# Tuning a nanobody against a heme-degrading monooxygenase

The target is a heme-degrading monooxygenase from Bacillales, a bacterial enzyme that breaks open heme to release iron. The site is a short helix and its flanking loops, together with a nearby strand and further loop residues.

Target sequence: MIIVNNITKIKKGEGYKLVERFDKTGKIESMEGFLGLEVMITDKLRDYDEVTISTRWDSQESFNNWKNSDAFKQAHSHKGGRPDYIISNKIAFYQVKVTRQPIATIV

Starting nanobody (VHH) sequence: QLQLVESGGGLVQAGGSLRLSCTASGSVRLMGWFRQGPGKEREFVAVILWRSGSTYYVDSVKGRFTISRDNAKNTLYLQMNSLKSEDTAVYYCAADVSDGSSPEYWGKGTRVTVSS

Structure prediction before any mutation:
Amino acid sequence: MIIVNNITKIKKGEGYKLVERFDKTGKIESMEGFLGLEVMITDKLRDYDEVTISTRWDSQESFNNWKNSDAFKQAHSHKGGRPDYIISNKIAFYQVKVTRQPIATIV
Amino acid sequence: QLQLVESGGGLVQAGGSLRLSCTASGSVRLMGWFRQGPGKEREFVAVILWRSGSTYYVDSVKGRFTISRDNAKNTLYLQMNSLKSEDTAVYYCAADVSDGSSPEYWGKGTRVTVSS
């Protein structure tokens, strides 16, 4: 299992604009090996907003298939280029090595 | 055309409370509140994403203001508690109907005056 985080620095007070773009169901939910997507905002920042799009995949291959798909190209098609509220971004790739689960509650 | 109708403004003593309402005439993806104080530019106050219910606040109102919605009435609320004189402004309801950068539709505003 892998996690891919797109960590985006945004003009202070404008982070909701990026989060709004993900407040929907998209074509990524139908991709083979897709395990989930979260949009996260970093708390307690003073000078900028930070929004992270985190995706989980069963394998690197599943992520690569998404990245090369027409669905990905359509989702990342921008009229007029990169939104002006975005300052910068970086992409971090994680290999998940250990997972722990909650203990089931007995009724 | 989407129409936004605000209500609930008025005069209130510092430390008091007000509740603003805004009814939208159609479907929205985001609604929120912006305000313009005397001699100042319009500033972001709070927004709510319509599908998820996710909320955002400017730092100066966190813990004092609560944005909420009623999906059945297509109505946005702003509960304003512990009001300060710096909250004096015209409050605008705003909405976005597409994947937005900035809200597309604006109400005419409702005046909030906080006296000491």

The target's helix presents Y16, L18 and V19 alongside the charged K17, E20 and R21. D23 and K24 follow in a loop, while I41, P83, Y85 and I86 lie nearby. Residues are numbered sequentially along each chain, without an antibody numbering scheme.

All structures here are computed, and every binding verdict is a prediction from a modeled interface score, not a measurement. Each mutant is built from the best design so far and compared with it.

## 1. L49Y and S52F

The binder's L49 rests against the target's V19, E20 and D23, and its S52 hydrogen-bonds to D23. With both made aromatic, computed binding goes down sharply. The mutant has no reliable pose, possibly because the rings are too bulky here. The starting design stays.

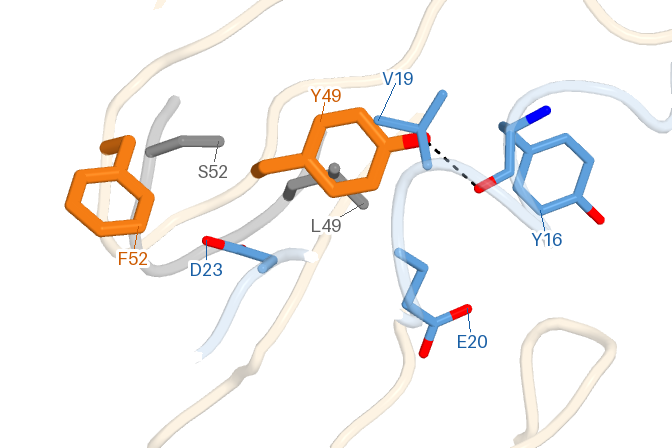
L49Y and S52F near target Y16, V19, E20 and D23, with old side chains gray, new ones orange and target residues blue. Dashes in these pictures mark polar contacts in a single prediction; the text counts only contacts that most of the models share.

## 2. R29K, L49E and R51L

On the binder, R29 hydrogen-bonds to the backbone of target E20, L49 lies against V19, E20 and D23, and R51 contacts D23, K24 and T25. This mutant is a far poorer predicted binder, and its placement is uncertain. Putting glutamate beside two target acids is one plausible cause.

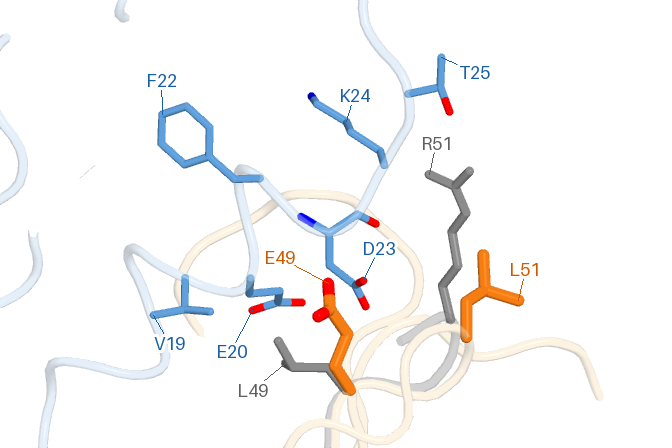
L49E and R51L, overlaid on the earlier design's pose, near target V19, E20, D23, K24 and T25.

## 3. D99N and S101W

The binder's D99 grazes target R21, while its S101 makes a backbone hydrogen bond to target K17. The pair is predicted to be strongly deleterious. No dependable pose emerges, so contacts cannot show which mutation is responsible.

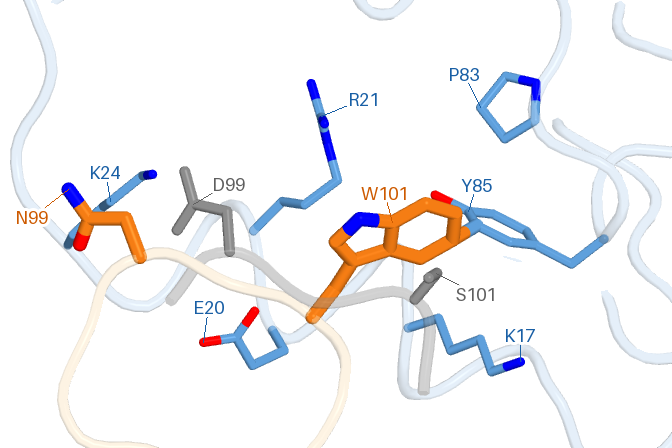
S101W and D99N among target K17, E20, R21, K24, P83 and Y85.

## 4. V47L, D96K and G100K

Binder V47 touches target Y16, D96 sits against the like-charged target E20, and G100 brushes K17 and E20. The mutant is inferior by the score. Its binding geometry is too uncertain to explain why, and the starting design remains the best so far.

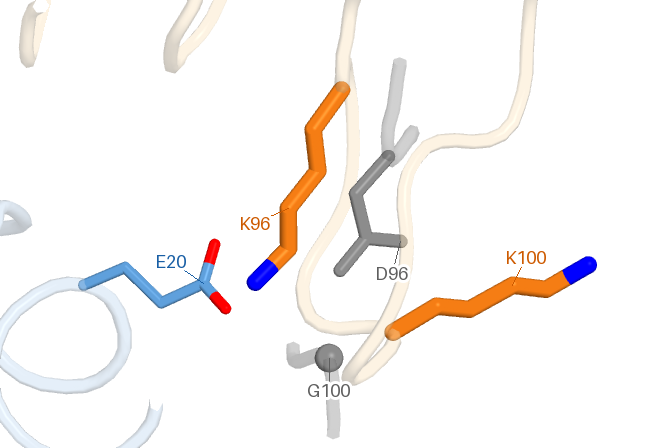
D96K and G100K beside target E20.

## 5. R51N, D96K and S101W

Binder R51 lies along the target loop from D23 to T25, D96 faces target E20, and S101 has its backbone bond to K17. Computed binding goes up, and all three mutations carry forward.

K96 now forms a salt bridge with target E20, as does the binder's R29. W101 spreads across target K17, L18, R21, P83 and Y85, and N51 hydrogen-bonds to D23. Replacing repulsion with attraction and covering more surface probably help. Still, D96K and S101W each appeared in a losing mutant, so the credit belongs to the combination.

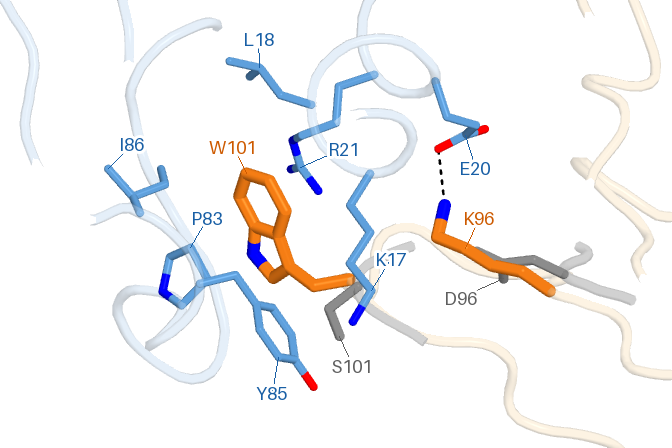
S101W and D96K with target K17, L18, E20, R21, P83, Y85 and I86.

## 6. G100D

The binder's G100 has only a glancing contact with target R21. With aspartate there, the nanobody is predicted to bind more weakly. D100 still hardly reaches R21, and binder R29 loses its packing against E20. The loop may need glycine's flexibility more than an extra charge.

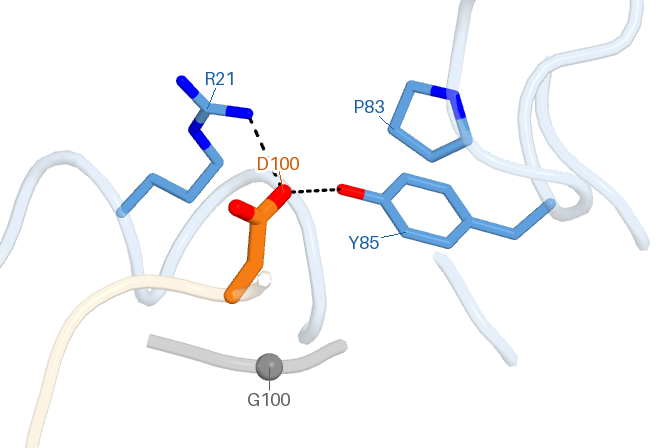
G100D near target R21, P83 and Y85.

## 7. S52D, G100D and S102V

Binder S52 hydrogen-bonds to target D23, G100 skims R21, and S102 lightly touches K17 and Y85. The result is far inferior by the score, with no trustworthy pose. G100D is already unfavorable alone, and D52 may add repulsion from the target's D23.

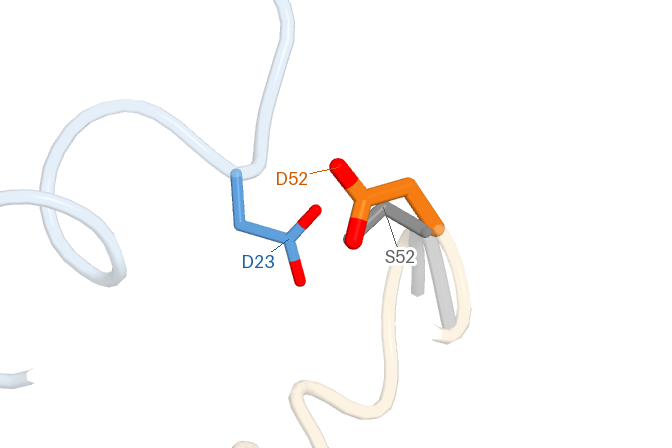
S52D beside target D23, with the mutant overlaid on the earlier design's pose.

## 8. V47E

The binder's V47 sits against the ring of target Y16. This single mutation sends computed binding down steeply, and the complex cannot be modeled with confidence. The likely problem is the cost of stripping water from a charged group at a hydrophobic contact.

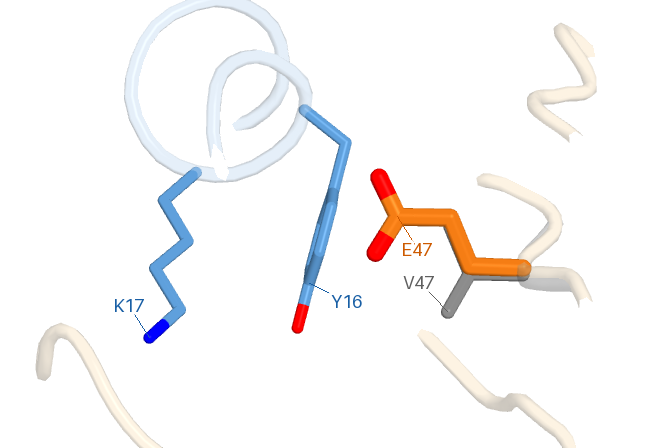
V47E near target Y16 and K17, overlaid on the earlier design's pose.

## 9. Y56I

Binder Y56 covers a hydrophobic patch formed by the target's Y16, V19 and I41. The isoleucine mutant is a better predicted binder and becomes the best design so far.

I56 touches the same residues. Elsewhere, binder F34 reaches target Y16, F44 reaches G13, and K62 forms a salt bridge with D43. Some contacts disappear, including binder L49's with V19 and D99's salt bridge with K24. The smaller side chain may let this face of the nanobody settle closer.

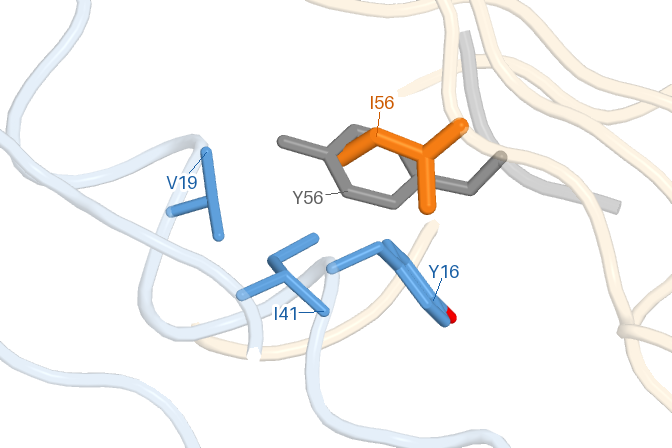
Y56I against target Y16, V19 and I41.

## 10. V47I and S52N

Binder V47 contacts target Y16, and S52 holds target D23 through backbone and side-chain hydrogen bonds. These conservative mutations are predicted to be deleterious. I47 still meets Y16, but N52 keeps only the backbone bond. Losing serine's hydroxyl is a likely reason, although extra bulk at 47 could contribute.

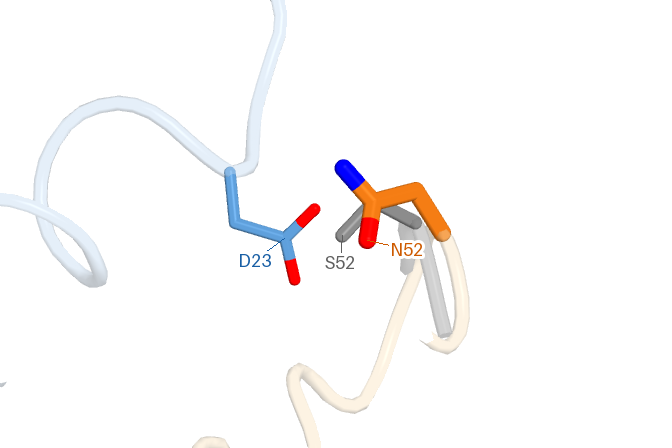
S52N next to target D23.

## 11. L49F and S102A

The binder's L49 leans on target E20 and D23, and its S102 now hydrogen-bonds to target K17. The mutant is predicted to bind much more weakly.

F49 touches more of the target, adding Y16 and V19. However, A102 scarcely reaches K17, and backbone hydrogen bonds vanish between binder W50 and target D23 and between binder D99 and target R21. The ring may wedge neighboring contacts apart, compounding the lost bond to K17.

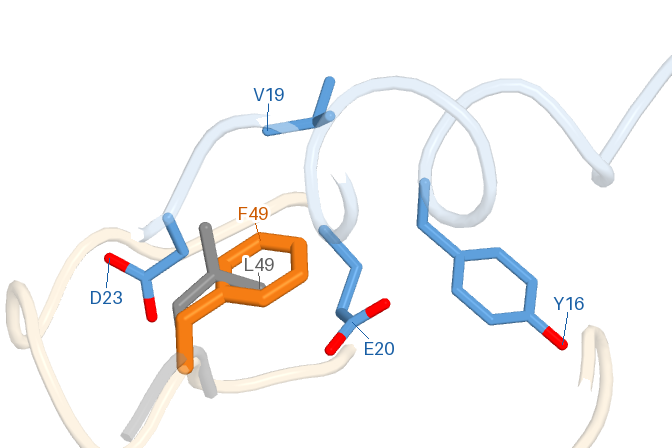
L49F among target Y16, V19, E20 and D23.

## 12. I56Y, D99N and W101D

Binder I56 occupies the target's Y16 patch, D99 makes a backbone bond to R21, and W101 lies over R21, P83 and Y85. Computed binding goes down.

Y56 covers the same patch, N99 hydrogen-bonds to target E20, and D101 forms a salt bridge with R21. Meanwhile, binder L30 and F34 lose touch with Y16. The new polar contacts apparently cannot make up for the lost packing.

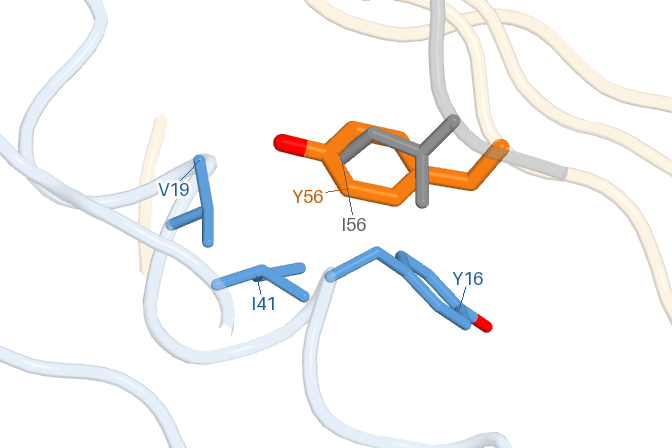
I56Y against target Y16, V19 and I41.

## 13. R29Q

Binder R29 forms a salt bridge with target E20 but also sits near the positive K24. The mutation is predicted to be neutral and is not kept. Q29 only brushes E20, while binder D99 gains a salt bridge with K24. The lost attraction may be balanced by that gain and by reduced repulsion.

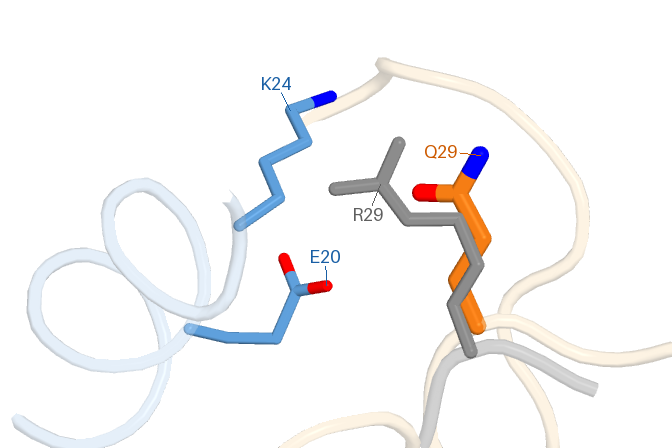
R29Q near target E20 and K24.

## 14. I56L

The binder's I56 nestles against target Y16, V19 and I41. Its isomer leucine gives a poorer predicted binder. L56 reaches the same residues, and binder D99 even gains a salt bridge with K24, so the contacts do not explain the drop. Isoleucine's branching may simply fit better.

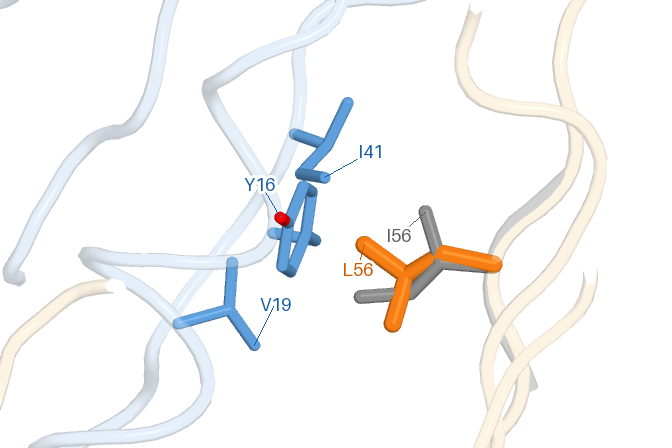
I56L against target Y16, V19 and I41.

## 15. N51D and S52I

Binder N51 and S52 both hydrogen-bond to target D23. Replacing them is predicted to be highly deleterious and leaves no credible pose. The pair puts an acid near D23 while removing a hydroxyl that bonds to it, and either change could hurt.

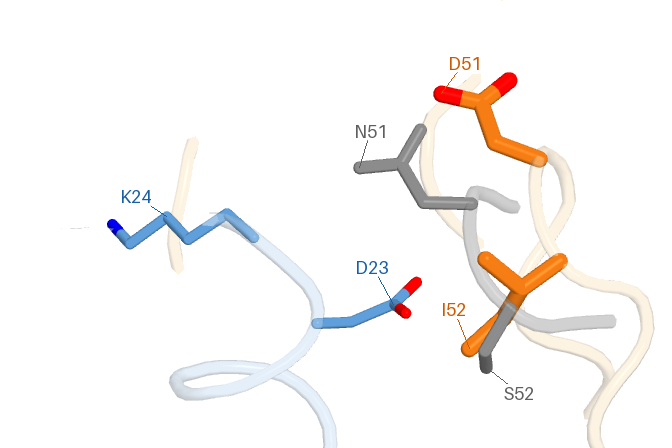
N51D and S52I near target D23 and K24, overlaid on the earlier design's pose.

## 16. S52I and S102I

These binder serines hydrogen-bond to the target, S52 to D23 and S102 to K17. With isoleucine at both, computed binding falls a long way. The pose is uncertain, but hydrocarbon side chains cannot make those bonds and probably suit the charged partners poorly.

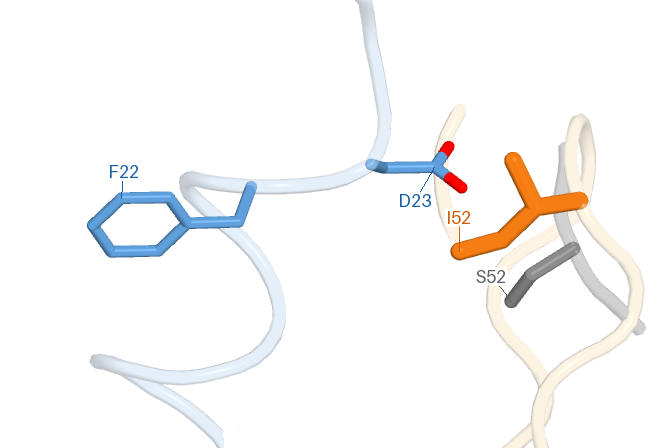
S52I beside target F22 and D23.

## 17. R29H, L49R and G100A

Binder R29 pairs with target E20, L49 touches E20 and D23, and G100 has a backbone hydrogen bond to R21. The mutant is markedly inferior by the score and has no well-defined pose. Arginine may fit poorly at 49 despite the nearby acids, and alanine may restrict the loop, but their effects cannot be separated.

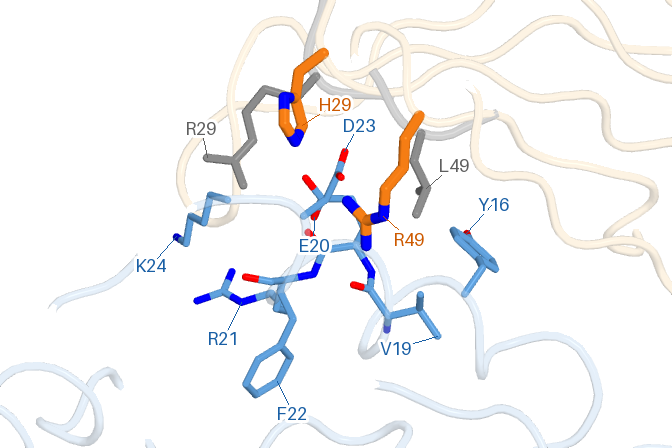
L49R and R29H, overlaid on the earlier design's pose, near target Y16, V19, E20, D23 and K24.

## 18. L30R and W101F

The binder's L30 contacts target Y16 and E20, and its W101 covers R21, P83 and Y85. This version is predicted to bind more weakly. R30 gains a salt bridge with E20 but leaves Y16, F101 makes no lasting target contact, and binder D99 loses its backbone bond to R21. Again, a salt bridge seems a poor trade for packing.

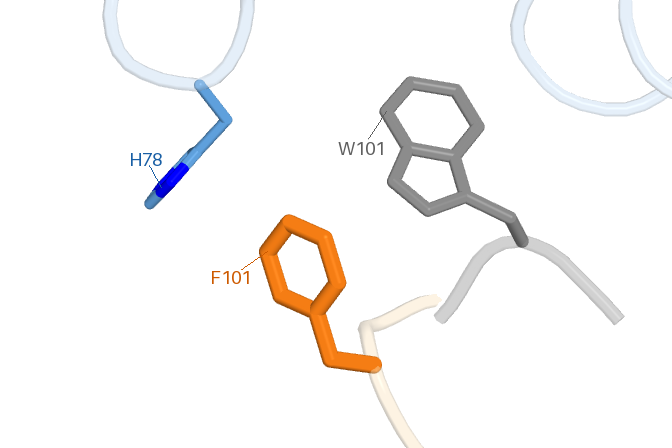
W101F with target H78, with the earlier binder overlaid on the new pose.

## 19. W50Y and S102D

Binder W50 makes a backbone hydrogen bond to target D23, and S102 hydrogen-bonds to target K17. The mutant is predicted to bind more tightly, and both mutations are kept. Y50 only grazes D23, whereas D102 forms a salt bridge with K17 and a hydrogen bond to Y85. Those contacts offer a plausible explanation, though neither mutation is tested alone.

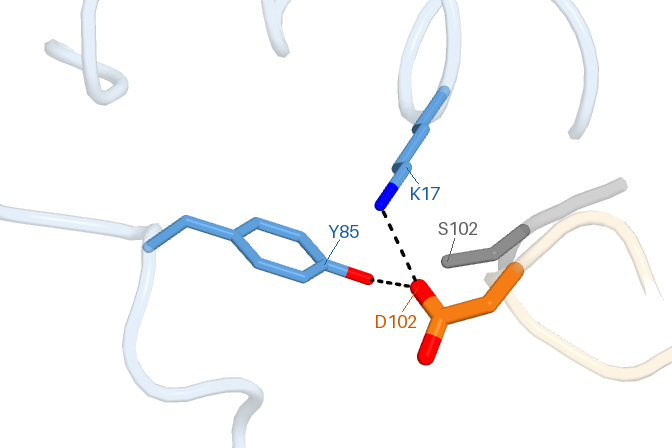
S102D with target K17 and Y85.

## The best design overall

Mutant 19 is the best of the series and a far better predicted binder than the start, with a confidently modeled interface. It carries W50Y, R51N, Y56I, D96K, S101W and S102D.

Final sequence: QLQLVESGGGLVQAGGSLRLSCTASGSVRLMGWFRQGPGKEREFVAVILYNSGSTIYVDSVKGRFTISRDNAKNTLYLQMNSLKSEDTAVYYCAAKVSDGWDPEYWGKGTRVTVSS

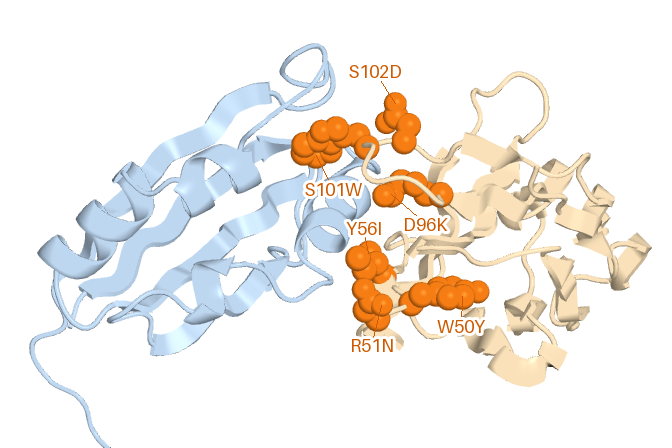
The final complex, with the target pale blue, the binder pale orange and side chains that differ from the start shown as orange spheres.

## What this target wants from a binder

The predictions favor a close hydrophobic fit around the target's Y16, supplied by binder L30, F34, F44, V47 and I56. Single mutations give the firmest evidence: isoleucine beats both tyrosine and leucine at 56, and glutamate at 47 is very costly. A second patch, around target R21, P83 and Y85, appears to suit a broad tryptophan ring at binder position 101.

Around these patches, the favored design matches charges. Binder K96 pairs with target E20, D102 with K17, D59 with K12 and D99 with K24. The binder's R29 also pairs with E20, but glutamine serves about as well. Target D23 is held by the small polar N51 and S52, with L49 alongside.

The predictions argue against replacing binder L49 with an aromatic or charged residue, or giving up serine at 52. Every such mutant loses ground, though each also carries other mutations. They also favor keeping glycine at 100, keeping acids away from target D23, and preserving hydrophobic packing even when a new salt bridge is on offer.